The starting design was a 66-residue minibinder whose three helices lay against a largely helical, acid-rich face of a bacterial HEPN domain-containing protein.

Target sequence: MQAEMLELAKYRIGKAKECLADAIDAFEENRLSNSINRSYYAMFHATRALLAPESFDSKKHSSILGYFNQHYIASKKIDACYYQMIANAFRVRNKTDYDDFYIVSKAEAQQQLDNAQAFVGFIDDFIADMRYYK

Starting design: MSKEFRRLLRIEKYRNLYFKLRGKAQRALKAEGERRGEKITKESFLRFNRIASRYAQREVLRVAAA

The predicted pose of the binder on its target:
Amino acid sequence: MQAEMLELAKYRIGKAKECLADAIDAFEENRLSNSINRSYYAMFHATRALLAPESFDSKKHSSILGYFNQHYIASKKIDACYYQMIANAFRVRNKTDYDDFYIVSKAEAQQQLDNAQAFVGFIDDFIADMRYYK
Amino acid sequence: MSKEFRRLLRIEKYRNLYFKLRGKAQRALKAEGERRGEKITKESFLRFNRIASRYAQREVLRVAAA
Repeated sequence: MQAEMLELAKYRIGKAKECLADAIDAFEENRLSNSINRSYYAMFHATRALLAPESFDSKKHSSILGYFNQHYIASKKIDACYYQMIANAFRVRNKTDYDDFYIVSKAEAQQQLDNAQAFVGFIDDFIADMRYYK
Repeated sequence: MSKEFRRLLRIEKYRNLYFKLRGKAQRALKAEGERRGEKITKESFLRFNRIASRYAQREVLRVAAA
């Protein structure tokens, strides 16, 4: 192991929490597309933190989500609701990027922000439990 | 969330404290529901997260003011 991988995981969780702070600020300033973007990236960075000890990484978002699904969700190590959160966030973020007429509602941005905070918090604790398992 | 709290989230120690307290509170609420035999739904899970967030915000503000 893996002291280097645990430090990488801690760094990525830190990035996730910074993204959450960005998402909160954007939401409170009514910059809803930015809030959704930051909410997604918070979950994405947390997922990359989880995958650091397995030495898996990719520039493709779908590969990160697919690895997470295959190795943590299908195996039932993590509840499927967390995959649903990040997969939905990925779809919503893509709509905001590629659909010129997609209108972001405050309710949708709030939902993504709530999900991102729960997701990052869960992953942070999950990684901590792996390190200090007893 | 208040502007005062948002400023604290820019400071690493308060950001880390907030998310730690939020996670701990959410897990405690979930565990209590499970002990009562309650089915954990998507709605109850999100409700636990909102309660945990309000608690954690109050605690961070209290610690920062001390």

Binder helix 1 formed salt bridges from Arg6 and Arg10 to the acidic patch around target Asp25. Along helix 2, Arg15 and Arg27 paired with target Glu18 and Asp125, respectively, Phe19 rested on target Lys17 and Leu20, and Tyr18 and Arg22 met target Gln117. Helix 3 set Phe45 against target Tyr82, Met85 and Ala118. All structures and outcomes described here were predicted by computation, and none was measured. Each trial made one substitution in the binder and was compared with the parent sequence, the best design up to that point.

Trial 1 changed Arg6 to His and came out far behind in the prediction. The arginine, on helix 1, had lain against target Asp25 and Glu28 and formed salt bridges with Asp25 and Glu29. With histidine, the binder could not be placed reliably on the target. A short, rigid ring may have fitted this patch poorly, but there were no dependable contacts to confirm it.

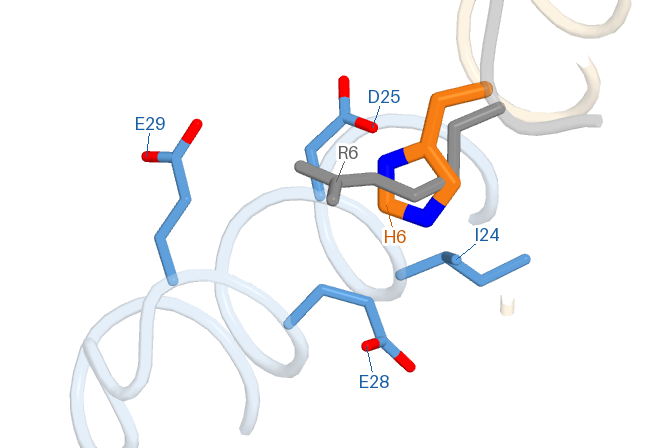
Arg6 to His, with the old side chain in gray, the new one in orange, and target Ile24, Asp25, Glu28 and Glu29 in blue. Throughout, dashed lines are the polar contacts of just the one model drawn; a bond that most other predictions lack is treated as absent in the text.

In trial 2, Tyr18 to Glu on helix 2 fell far behind the parent sequence. The tyrosine had made a hydrogen bond to target Gln117, whereas the glutamate variant yielded no trustworthy arrangement of the complex. Losing the ring and bringing a negative charge toward an acidic surface could both have contributed.

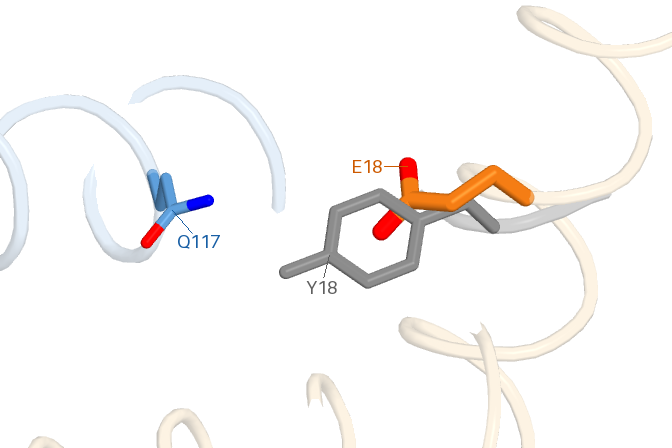
Tyr18 to Glu, shown with target Gln117.

Phe45 to Ile, in trial 3, came out far ahead and was carried forward. On helix 3, the phenylalanine had covered target Tyr82, Met85 and Ala118. Isoleucine only grazed target Cys81, Tyr82 and Ala118, while binder Lys42 gained contact with target Met85. The lighter contact did not itself account for so large a gain, although a smaller hydrophobic side chain may have let the helix settle more comfortably.

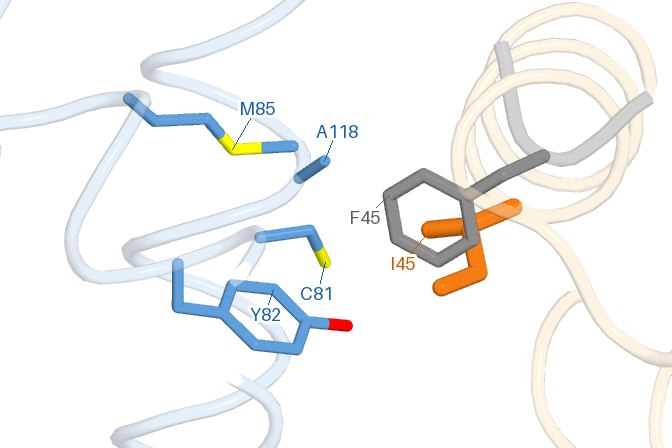
Phe45 to Ile beside target Cys81, Tyr82, Met85 and Ala118.

Trial 4 changed Leu9 to Met on helix 1, and the variant came out ahead, becoming the parent sequence. Both side chains rested on target Ala21. Elsewhere, binder Arg6 lost contact with target Ile24, and binder Leu46 with target Asp114. Methionine offers similar hydrophobic bulk with more flexibility, but the contacts left the improvement unexplained.

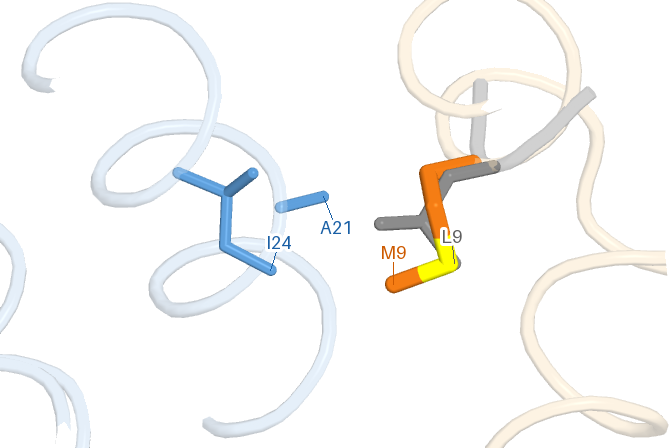
Leu9 to Met near target Ala21 and Ile24.

With Arg27 to Tyr, trial 5 finished far behind. The arginine on helix 2 had lain against target Asp125 and formed a salt bridge with it, whereas tyrosine found no consistent partner. Binder Met9 also left target Ala21, and binder Arg22 lost a hydrogen bond to target Gln117, although binder Leu46 reached target Met85. Removing the positive charge opposite the aspartate was the likeliest cause of the decline.

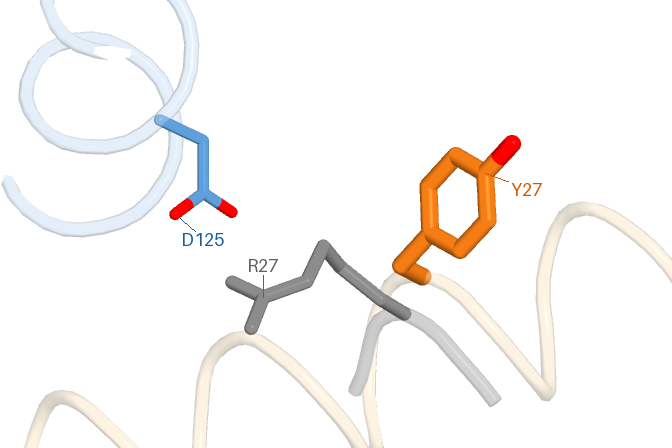
Arg27 to Tyr, shown with target Asp125.

Trial 6, Arg22 to Leu on helix 2, came out ahead in the prediction and was retained. Arginine had made hydrogen bonds to the backbone and side chain of target Gln117. Leucine instead sat over target Gly121, where the absence of a side chain plausibly left room for a compact hydrophobic group. On helix 1, Arg6 gained packing with target Ile24, and Arg10 with target Ala21 and Asp22. The gain came despite binder Met9 parting from target Ala21 and binder Tyr18 losing its hydrogen bond to target Gln117.

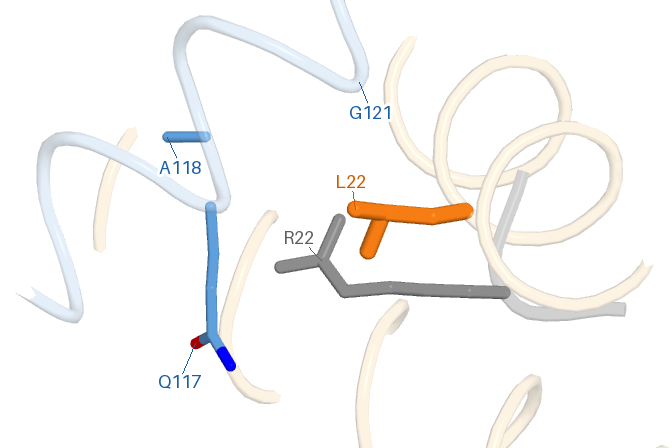
Arg22 to Leu alongside target Gln117, Ala118 and Gly121.

In trial 7, Phe19 to His put the design far behind. From helix 2, phenylalanine had spanned target Lys17, Leu20 and Val120, but histidine kept only Lys17. Binder Arg10 also lost its hydrogen bond to the backbone of target Ala21 and its packing with Asp22, and binder Arg15 no longer lay against target Glu18. The smaller, polar ring was probably a poor match for the hydrophobic leucine and valine.

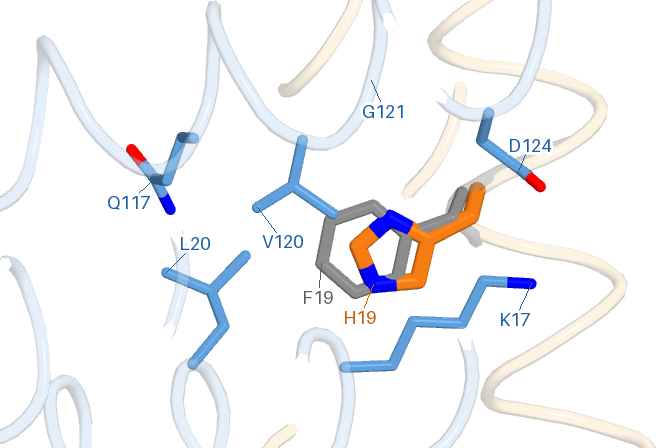
Phe19 to His among target Lys17, Leu20, Gln117, Val120, Gly121 and Asp124.

Trial 8 changed Arg15 to Gln and came out about level, so the parent sequence stood. This helix 2 position gave up its salt bridge with target Glu18, but glutamine stayed against target Lys17 and made a hydrogen bond to its backbone. Other contacts shifted in both directions: binder Tyr18 and Asn49 gained hydrogen bonds to target Gln117 and Tyr82, for example, while binder Met1 lost its bond to target Glu28. The salt bridge thus appeared replaceable by a neutral polar contact.

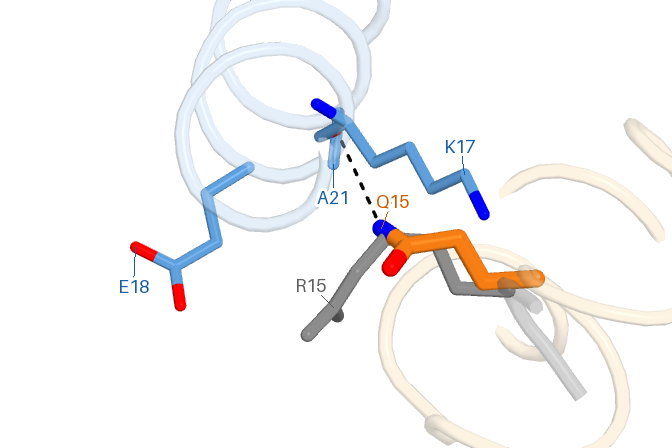
Arg15 to Gln with target Lys17, Glu18 and Ala21.

At the same position, Arg15 to Glu came out far behind in trial 9. Glutamate still touched target Lys17, but made neither arginine's salt bridge nor glutamine's hydrogen bond. Binder Arg10 lost contacts with target Ala21 and Asp22, and binder Asn16 lost its hydrogen bond to target Lys17. Because the similarly sized glutamine had been tolerated, repulsion from target Glu18 was a better explanation than the mere loss of positive charge.

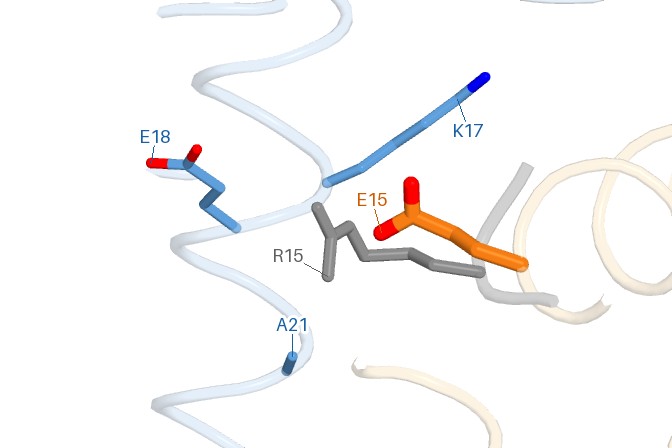
Arg15 to Glu with target Lys17, Glu18 and Ala21.

Arg6 to Asn, in trial 10, roughly tied with the parent sequence and was not adopted. The salt bridges to target Asp25 and Glu29 disappeared, but asparagine remained against target Ile24 and Glu28 and formed a hydrogen bond with the latter. Nearby contacts were rearranged, with binder Met9 reaching target Ile24 and binder Met1 losing its backbone hydrogen bond to target Glu28. A positive charge therefore seemed dispensable here, suggesting that histidine had suffered from its shape or hydrogen-bonding geometry.

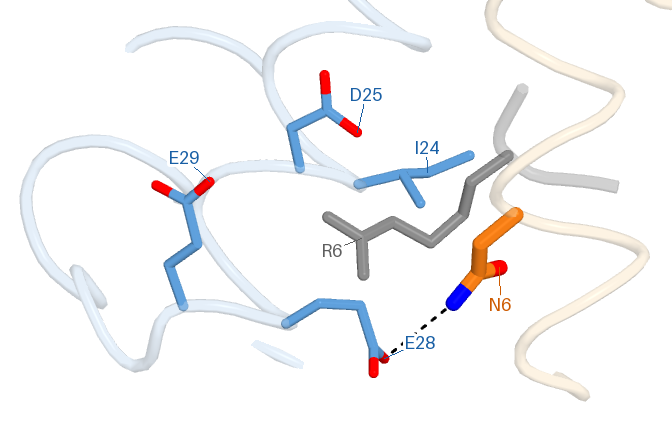
Arg6 to Asn beside target Ile24, Asp25, Glu28 and Glu29.

Trial 11 changed Phe19 to Met, which left the prediction essentially unchanged, and phenylalanine was kept. Methionine reached the same target residues, Lys17, Leu20 and Val120. Among other shifts, binder Leu22 moved from target Gly121 to Gln117, and binder Lys30 lost a salt bridge with target Asp79. Hydrophobic coverage of this patch appeared to matter more than an aromatic ring.

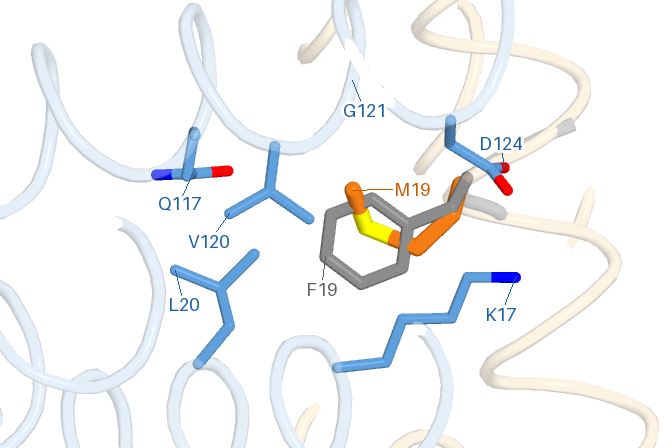
Phe19 to Met among target Lys17, Leu20, Gln117, Val120, Gly121 and Asp124.

In trial 12, Gly23 to Asn on helix 2 landed far behind. Glycine had only brushed target Gly121 and Asp125, whereas asparagine pressed against both and made a hydrogen bond to target Asp124. Binder Tyr18 and Ser53 gained hydrogen bonds to target Gln117, but binder Arg6, Arg10 and Asn16 lost contacts with target Ile24, Ala21 and Lys17, respectively. A side chain inserted where the helices approached closely may have shifted the binder, disturbing more than it added.

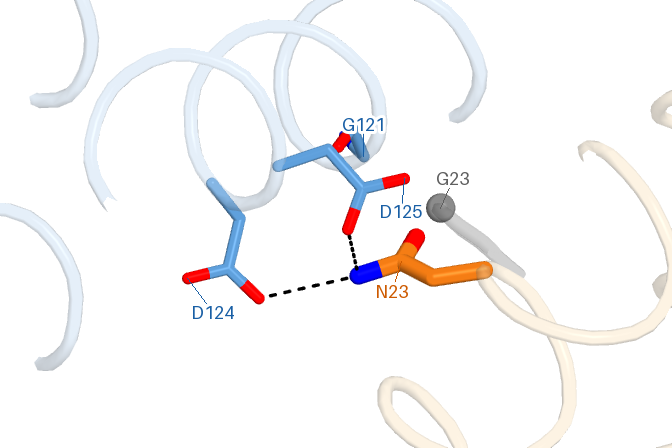
Gly23 to Asn opposite target Gly121, Asp124 and Asp125.

Trial 13, Arg27 to Lys, came out about even and did not alter the parent sequence. Lysine preserved the packing and salt bridge with target Asp125 and also paired with target Asp129, to no evident advantage. Set beside the tyrosine result, this suggested that the position needed a positive charge, which either basic residue could supply.

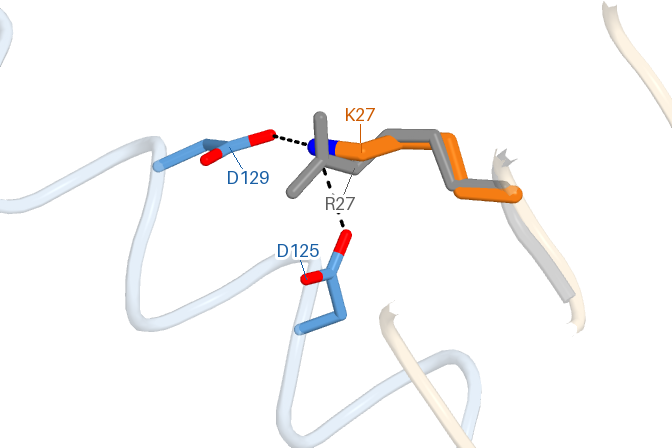
Arg27 to Lys with target Asp125 and Asp129.

The substitution of Phe19 to Trp in trial 14 came out behind. Tryptophan retained the contacts with target Lys17, Leu20 and Val120 and extended to Gln117 and Gly121. Binder Tyr18 gained a hydrogen bond to target Gln117, but binder Arg15 and Leu22 lost their packing with target Glu18 and Gly121, and binder Asn16 its hydrogen bond to target Lys17. The larger ring seemed to cover more surface at the expense of its neighbours on helix 2.

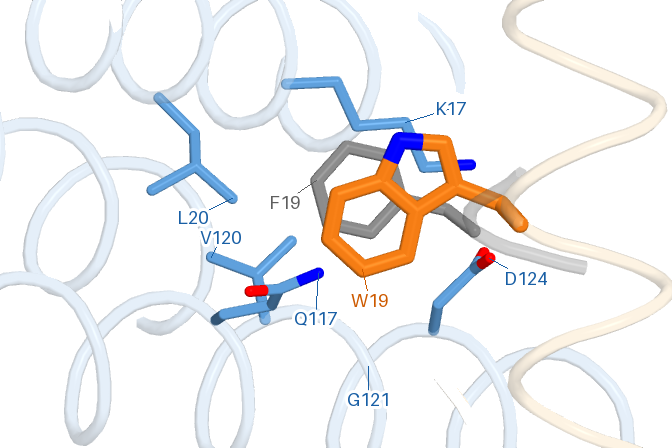
Phe19 to Trp among target Lys17, Leu20, Gln117, Val120, Gly121 and Asp124.

Trial 15 changed Asn49 to Ser on helix 3; the variant moved ahead and became the parent sequence. Asparagine had rested against target Gln117 and Ala118. Serine stayed on Ala118 and made a hydrogen bond to Gln117, which also gained hydrogen bonds with binder Tyr18 and Ser53 and packing from binder Leu22. Meanwhile, binder Gln26 lost contacts with target Gly121 and Phe122, and binder Lys30 its salt bridge with target Asp79. The smaller side chain may have allowed helices 2 and 3 to close around the target glutamine.

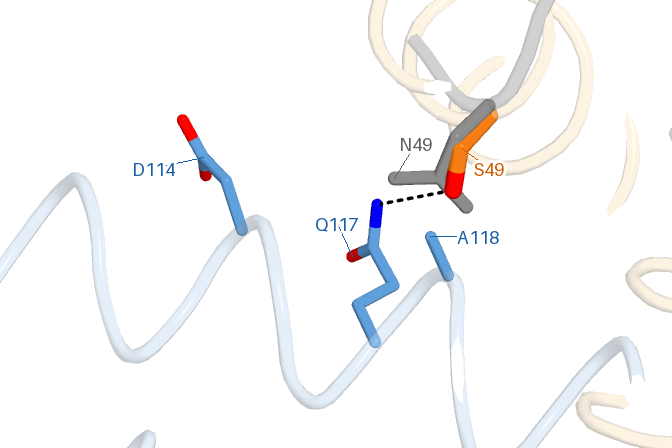
Asn49 to Ser near target Asp114, Gln117 and Ala118.

Trial 16 repeated Arg27 to Lys in the new parent sequence and finished level with it, so arginine remained. As before, lysine held the contact and salt bridge with target Asp125 and added a pairing with target Asp129. The two basic residues appeared interchangeable in this background as well.

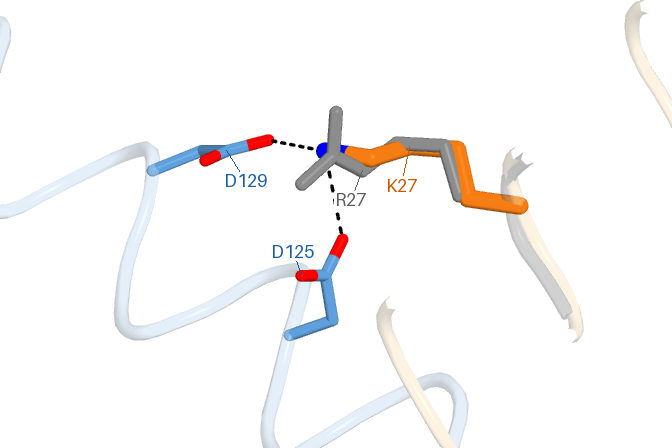
Arg27 to Lys, shown beside target Asp125 and Asp129.

In trial 17, Gln26 to Phe on helix 2 came out behind in the prediction. Glutamine had made a hydrogen bond to the backbone of target Ala118, whereas phenylalanine only skimmed target Tyr82. Binder Leu22 also lost its packing with target Gln117 and Gly121, and binder Asn16 its hydrogen bond to target Lys17. The bulky ring probably unsettled the helix while offering little in place of the polar contact.

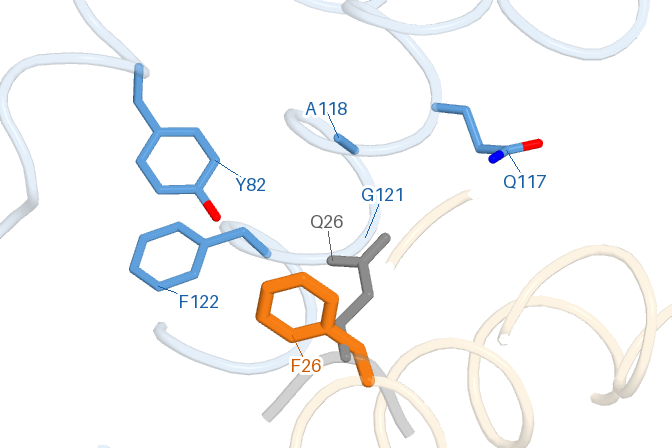
Gln26 to Phe with target Tyr82, Gln117, Ala118, Gly121 and Phe122.

The best design overall was that of trial 15, which combined Leu9 to Met, Arg22 to Leu, Phe45 to Ile and Asn49 to Ser. It came out far ahead of the starting design, and its interface was predicted with confidence.

Final design: MSKEFRRLMRIEKYRNLYFKLLGKAQRALKAEGERRGEKITKESILRFSRIASRYAQREVLRVAAA

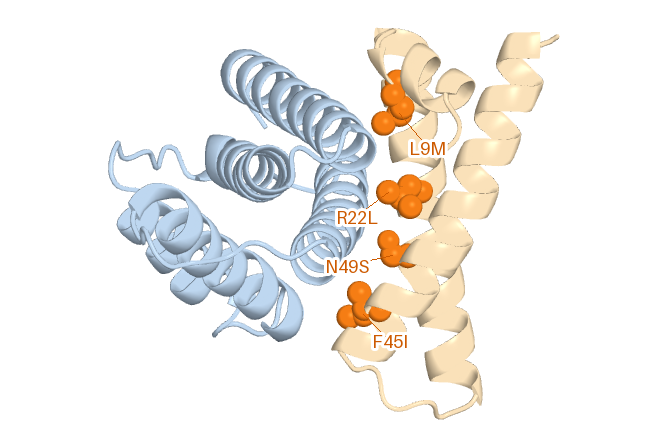
The whole final complex, with the target in pale blue, the binder in pale orange, and the side chains that differ from the start as orange spheres.

Against this target, the predictions favored moderately sized hydrophobic side chains supported by polar and basic ones. Binder position 19 needed Phe or Met over target Lys17, Leu20 and Val120. Leu was preferred to Arg at position 22, over target Gly121, and Ile was strongly preferred to Phe at position 45, beside target Cys81 and Tyr82. Met was favored over Leu at position 9 for no clear structural reason. A small Ser at position 49 joined binder Tyr18 and Ser53 in hydrogen bonding to target Gln117.

Among the charged binder positions, 27 called for Arg or Lys opposite target Asp125, whereas 6 and 15 accepted Asn and Gln, respectively, in place of Arg. Binder Arg10 paired with target Asp22 and Asp25 but was never varied. The substitutions to avoid, according to the predictions, were Glu at 15 or 18, His at 6 or 19, Tyr at 27, and added bulk along the contact face of helix 2, whether Trp at 19, Asn in place of Gly23 or Phe in place of Gln26.